Student: The target is 4a-hydroxytetrahydrobiopterin dehydratase from Bacteriovoracales: MSLSQKNCIPCKGGVPPLRKEDKYKLLTELNPEWKLIDDDKKIFLEIKFKDFKSPMELANQIAMLADEQWHHPDLEISYGRLAIKMWTHKIDDLVESDFIFASKVDKLINEFSIRS

The starting design is a 93-residue minibinder: GFEAVMEFLVEDGEELRRRLRDSEVFEGYEVVIEPLGEEEDGRFRVTLRELEEEIDEEDTEELRRLKFLHARNSIEWQAQQVRLEDEERRRRQ

Predicted starting complex, target first:
């Protein structure tokens, strides 16, 4: 079962952060442009565009995914750019659900690029 | 240290060089890009190599391997993006 086929599990506290090796194992299952940032406590992806409308459209699709999975990234939008930062706020670190969410974002990006 | 040699066929070699130079994923690694034959042939060799001075002494060998694999996957992804852009350019012509 690929990461994108799983669902994010709500963090009810008591879930430990992933070990560093497990973070990198999961990272290798994502679009390779995802990277660990902030002391390996967050994952980050930056996407470039040629206009402002396209990043807004993709961001709205990500918002719908976030509400569906009840797992929400930080998004930064500017002309030609969408930056996505994902982590579990309660523990200020990463769990498997953060990577599951990122893998679903990868599918959205692929579908978005095909239609554009 | 870990080392990988890859070969790619891309029309826009300048874009490949730019992408690999600009990506933060390769910080801590050496990335060398060489044309194989004439530039218009579009064949490039890319070598990815760990920089010993950048290796975190606390990392296990397995963690180093996983980090290296991620960097190698990123190079392959970048080359694929250049090829997709090449194809898009041809389609619009």
């Amino acid at each position: 079962m690929s990461l994108s086929q799983k669902n994010c599990i709500p963090c009810k506290g008591g879930v430990p952060p992933l070990r560093k090796e497990d973070k990198y194992k999961l990272l290798t299952e994502l679009n390779p442009e995802w990277k660990l940032i902030d002391d390996d406590k967050k994952i980050f992806l930056e996407i470039k565009f040629k206009d402002f409308k396209s990043p807004m459209e993709l961001a709205n699709q990500i918002a719908m995914l976030a509400d569906e999975q009840w797992h929400h990234p930080d998004l930064e939008i500017s002309y030609g750019r969408l930056a996505i930062k994902m982590w579990t706020h309660k523990i200020d670190d990463l769990v498997e659900s953060d990577f599951i969410f990122a893998s679903k974002v990868d599918k959205l990006i692929n579908e978005f690029s095909i239609r554009s | 240290g870990f080392e990988a040699v890859m070969e790619f066929l891309v029309e826009d070699g300048e874009e490949l060089r730019r992408r690999l130079r600009d990506s933060e994923v390769f910080e801590g690694y050496e990335v060398v890009i060489e044309p194989l034959g004439e530039e218009e042939d579009g064949r490039f060799r890319v070598t990815l190599r760990e920089l010993e001075e950048e290796i975190d002494e606390e990392d296990t060998e397995e963690l180093r391997r996983l980090k290296f694999l991620h960097a190698r996957n990123s190079i392959e992804w970048q080359a694929q993006q250049v090829r997709l852009e090449d194809e898009e350019r041809r389609r619009r012509q």

How does it sit?

Tutor: Every structure and binding effect here is a computational prediction, not a measurement. The binder's second helix lays L63, L66, K67, L69 and H70 along the target helix spanning K20 to T28, while N73, W77 and Q78 meet the target loop at P32 and E33. From the binder's loops, E24, D59 and T60 reach target K35, K20 and E21, respectively.

Student: The first mutant has E24D, H70F, S74I and W77R. E24 forms a salt bridge with target K35, H70 hydrogen-bonds to the target backbone at P32 and W34, and S74 grazes target P32 and E33, where W77 rests. Where is it predicted to land relative to the start?

Tutor: Far below, with no reliable placement. Phenylalanine cannot make histidine's hydrogen bonds, which may matter, but the four edits are inseparable here.

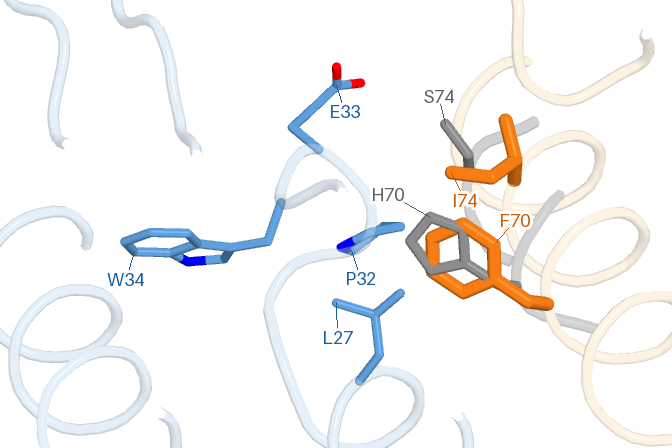
H70F and S74I near target L27, P32, E33 and W34, with old side chains gray, new ones orange and target residues blue. In every panel, a dashed line is a polar contact in that particular model; the text follows the consensus of the predictions, so the two can differ.

Student: Next come D56K, L63F, L66F and W77A. D56 grazes target K20, both leucines lean on target Y24, and W77 covers the target loop. True or false: predicted binding weakens.

Tutor: False; it is roughly equal, so the start stays. The phenylalanines keep the leucines' partners, while A77 retains only target P32. Positions 63 and 66 seem to accept larger hydrophobic groups.

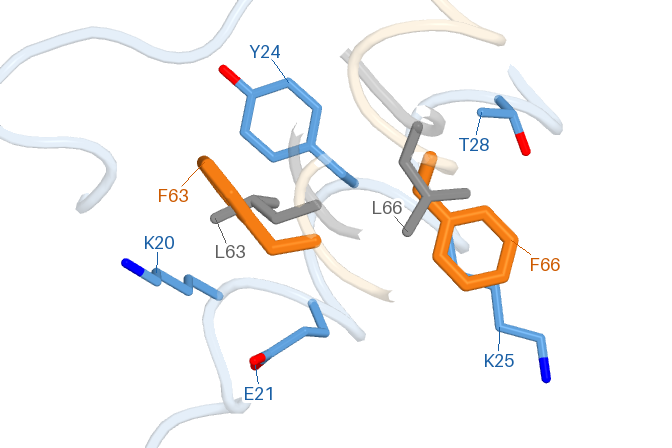
L63F and L66F beside target K20, E21, Y24 and K25.

Student: H70 touches target L27 besides bonding to the backbone. In which direction does H70R push predicted binding?

Tutor: Upward, making this the running best. R70 keeps target L27 and the W34 bond, loses the P32 bond and gains Y24. Its longer reach to that ring probably helps.

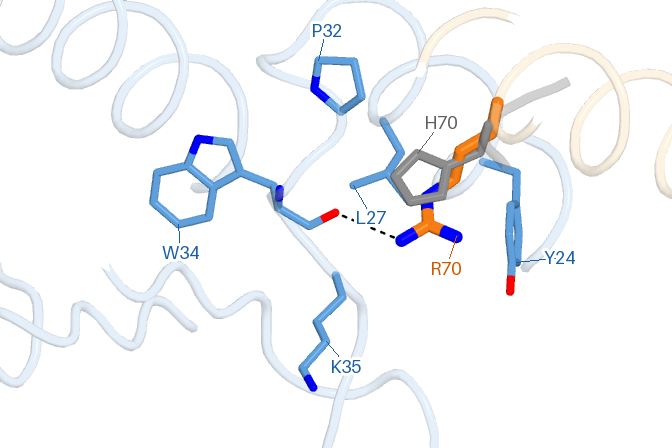
H70R among target Y24, L27, P32 and W34.

Student: L69 rests against target T28. Is the L69N mutant expected to bind worse?

Tutor: Yes, far worse, without a dependable bound arrangement. A polar amide is probably a poor substitute for leucine against threonine's methyl group.

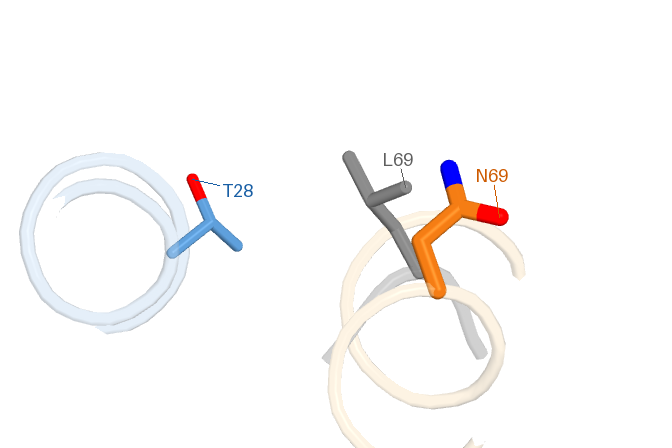
L69N beside target T28.

Student: E58D changes a loop residue with no lasting target contact, and R70H removes the arginine lying against target Y24. How does predicted affinity compare with the running best?

Tutor: It falls far short. D58 stays uninvolved, and H70 regains the bond to target P32 but loses Y24. That loss is the likelier cause, though E58D may contribute.

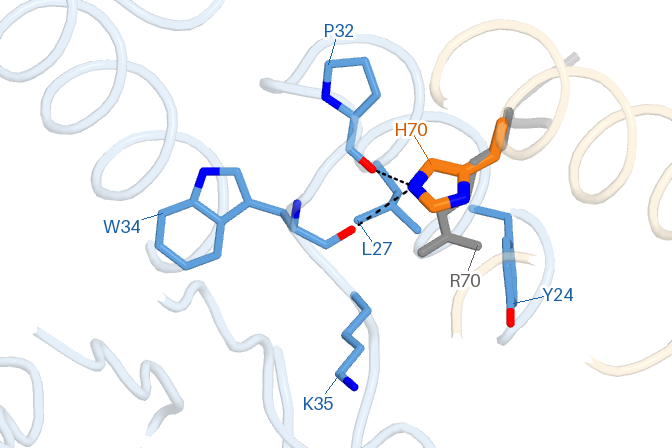
R70H among target Y24, L27, P32 and W34.

Student: L66 now touches target E21, Y24 and K25, and S74 skims the target loop. Where does L66S with S74A land in the predictions?

Tutor: On par, so neither is kept. S66 touches only target Y24, A74 brushes target P32, and binder N73 gains a hydrogen bond to target T28's backbone, perhaps offsetting the lost packing.

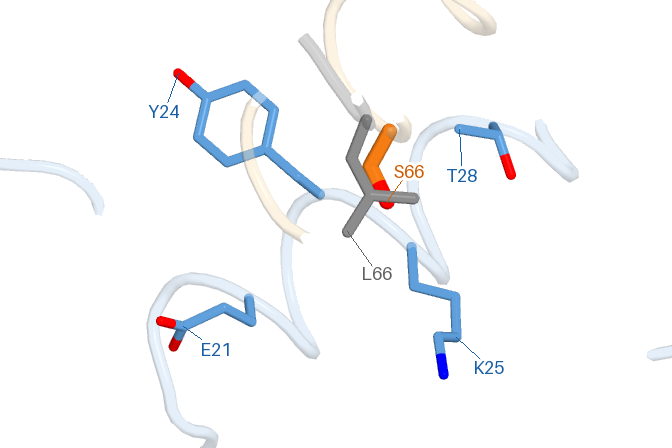
L66S near target E21, Y24, K25 and T28.

Student: S74R changes that same serine, and L84E a helix residue away from the interface. True or false: modelled binding is less tight.

Tutor: False; it is about the same, and the running best stands. R74 lies against target P32 and E33 and bonds to P32's backbone, yet the added contacts bring no evident gain.

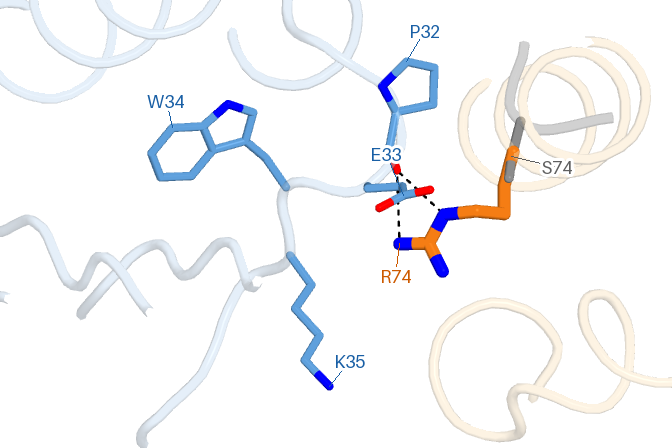
S74R near target P32, E33, W34 and K35.

Student: L69 meets target T28, and W77 now covers target N31, P32 and E33. Which way do L69I and W77F push computed binding?

Tutor: Upward, and both carry forward. Their partners are unchanged, so contacts don't explain the gain; either hydrophobic shape might fit more snugly.

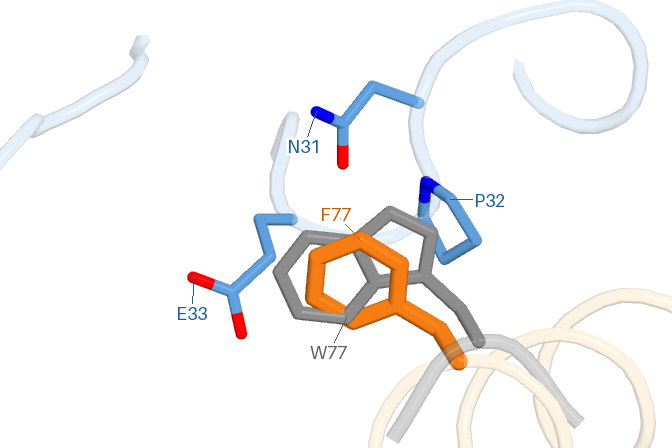
W77F against target N31, P32 and E33.

Student: Consider F26L, T60S, L66W and F77Y. F26 has no stable target contact, T60 hydrogen-bonds to target E21, L66 lies on the target helix and F77 on the target loop. Is predicted binding worse?

Tutor: No, better, and all four join the running best. L26 stays uninvolved, S60 and Y77 keep their partners, and W66 spans target Y24, K25 and now T28. Binder E62 also gains a salt bridge with target R19. Tryptophan's broad ring may help, but no edit is isolated.

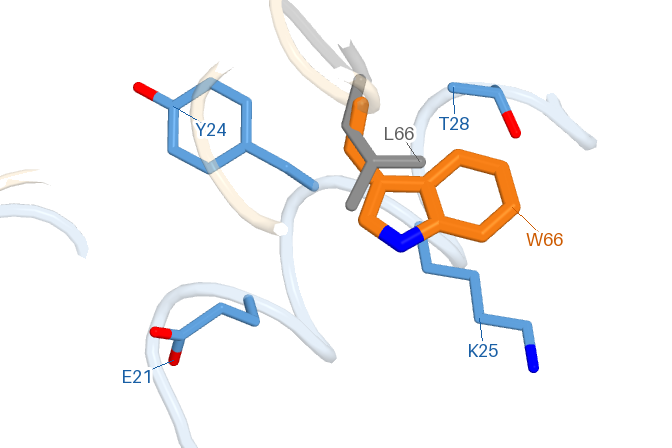
L66W beside target E21, Y24, K25 and T28.

Student: Take E62D, W66F, R70K and Y77L. E62 pairs with target R19, W66 and R70 share target Y24, and Y77 covers the target loop. How does expected affinity compare?

Tutor: It falls far short of the running best. D62 loses target R19, K70 loses target Y24 and L77 loses target N31, while F66 keeps its packing. Shorter reach at several positions may add up.

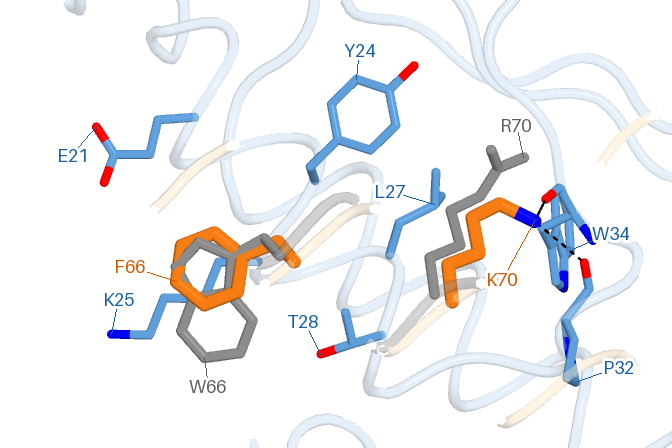
R70K and W66F near target Y24, K25, L27 and W34.

Student: What about E24N, E62D, L63R and K67R? The glutamates pair with target K35 and R19, while L63 and K67 sit by target K20 and Y24. Where is this mutant predicted to land?

Tutor: Far below the running best, with no trustworthy placement. Plausibly the salt bridges suffer and R63 is repelled by target K20.

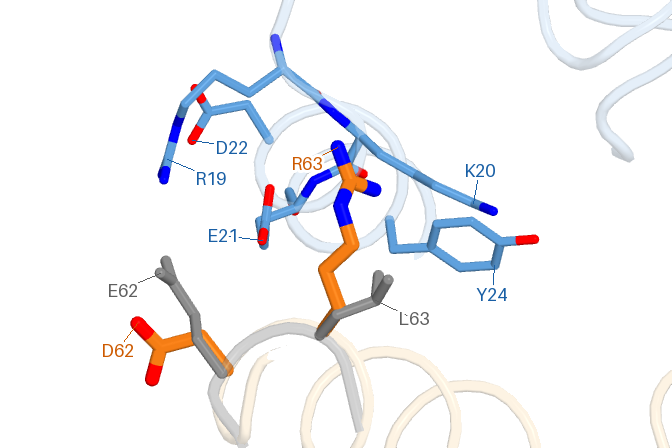
L63R and E62D laid onto the earlier design's pose, near target R19, K20, E21 and Y24.

Student: E62R and I69T alter the partners of target R19 and T28. True or false: predicted binding loosens.

Tutor: True, greatly, and no convincing complex emerges. R62 could repel target R19, and threonine makes position 69 more polar; either could be responsible.

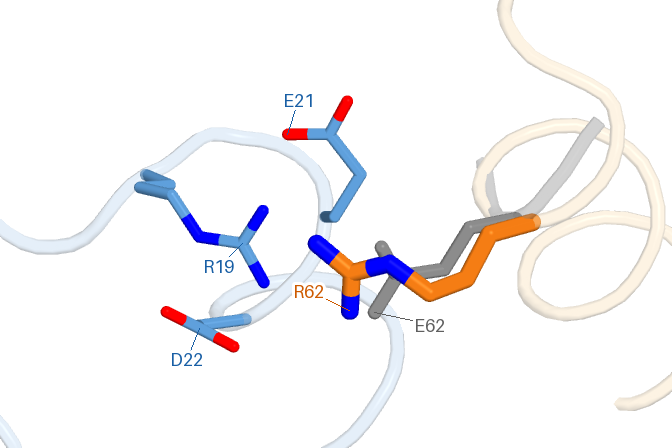
E62R laid onto the earlier design's pose, near target R19, E21 and D22.

Student: K67 and R70 both touch target Y24. In which direction do K67R and R70K move modelled binding?

Tutor: Sharply downward, leaving the placement uncertain. Net charge is unchanged, so side-chain shape or hydrogen-bond geometry probably matters at one or both positions.

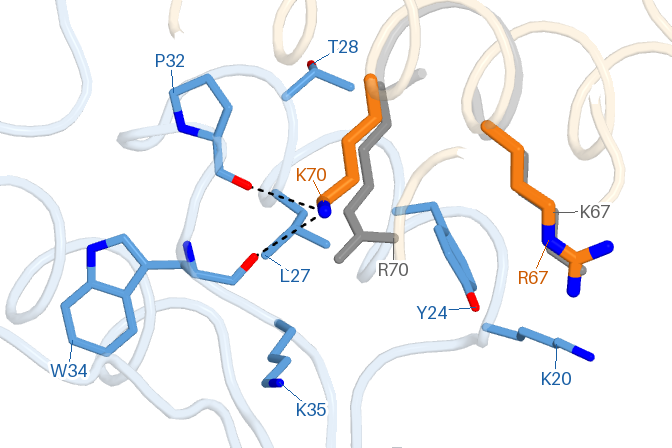
R70K and K67R near target K20, Y24, L27 and W34.

Student: S60 hydrogen-bonds to target E21, and Y77 lies across the target loop. With S60M and Y77R, is binding expected to be worse?

Tutor: Yes, far worse. M60 only grazes target E21, and binder E62 loses target R19. R77 gains a hydrogen bond to target N31 and a salt bridge with target E33, apparently too little to replace the lost bonds or ring.

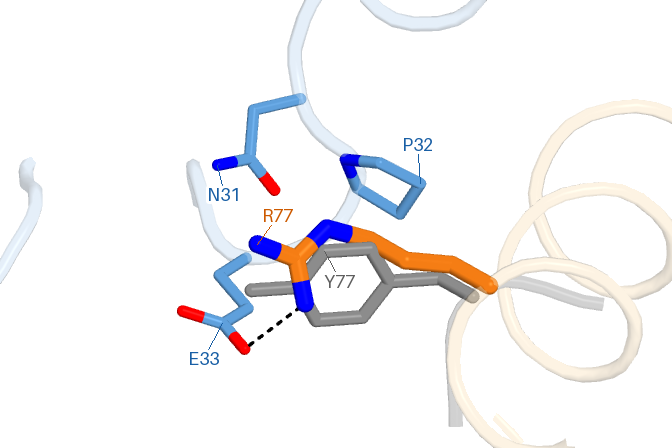
Y77R beside target N31, P32 and E33.

Student: E24W, L63E, K67I and R70H replace the partner of target K35 and three residues around target Y24. How does computed affinity compare?

Tutor: It trails the running best by far, with no credible pose. Possible causes include removing the salt bridge, putting glutamate near target E21 and shortening position 70.

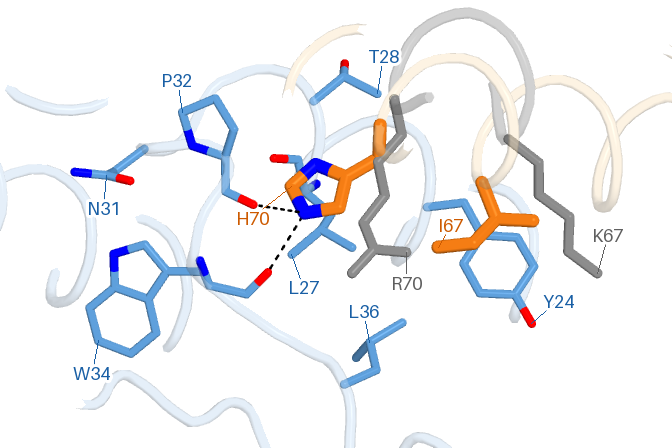
R70H and K67I near target Y24, L27, P32 and W34.

Student: I69 touches target T28, and Y77 target N31, P32 and E33. Where do predictions put I69K with Y77W?

Tutor: Below the running best. K69 still touches target T28, but binder W66 no longer does, and W77 misses target N31. Poorer packing at either site could explain it.

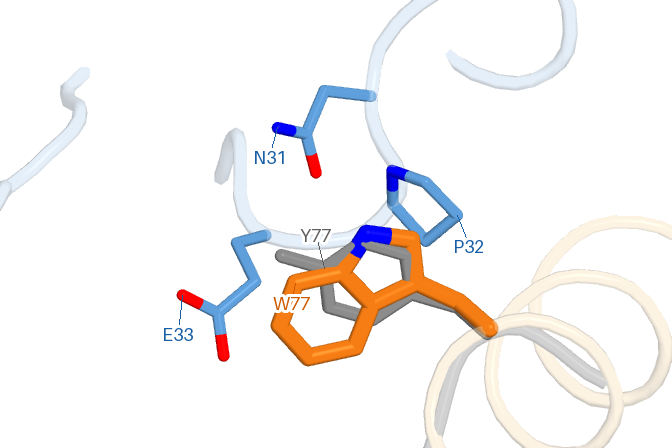
Y77W beside target N31, P32 and E33.

Student: Which design is best overall?

Tutor: The one carrying F26L, T60S, L66W, L69I, H70R and W77Y, confidently placed and predicted to bind far better than the start: GFEAVMEFLVEDGEELRRRLRDSEVLEGYEVVIEPLGEEEDGRFRVTLRELEEEIDEEDSEELRRWKFIRARNSIEYQAQQVRLEDEERRRRQ

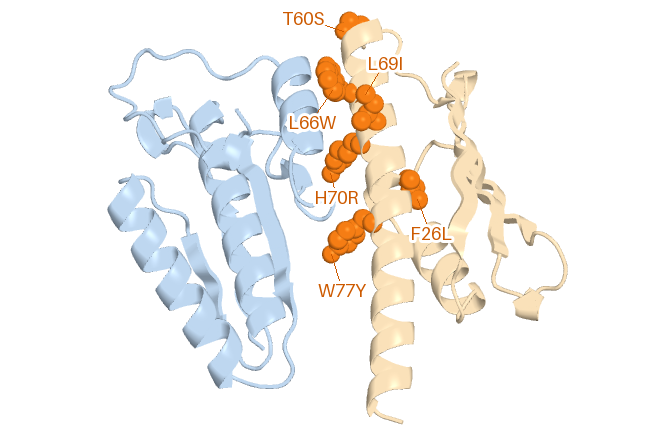
The final complex, with the target pale blue, the binder pale orange and side chains differing from the start as orange spheres.

Student: So what does this target want?

Tutor: The predictions favor a helix covering target Y24, T28 and the loop around P32. The clearest preferences on the binder are arginine at 70, reaching both target Y24 and the W34 backbone, and a hydrophobic residue such as isoleucine at 69.

Grouped edits suggest, less firmly, a hydrophobic residue at 63, tryptophan at the fairly tolerant 66, lysine at 67, and phenylalanine or tyrosine at 77. Around these, they favor a small hydroxyl side chain at 60 and glutamates at 24 and 62, facing target K35 and R19. They argue against polar residues at 69, charge at 63, arginine at 77, and treating lysine and arginine as interchangeable.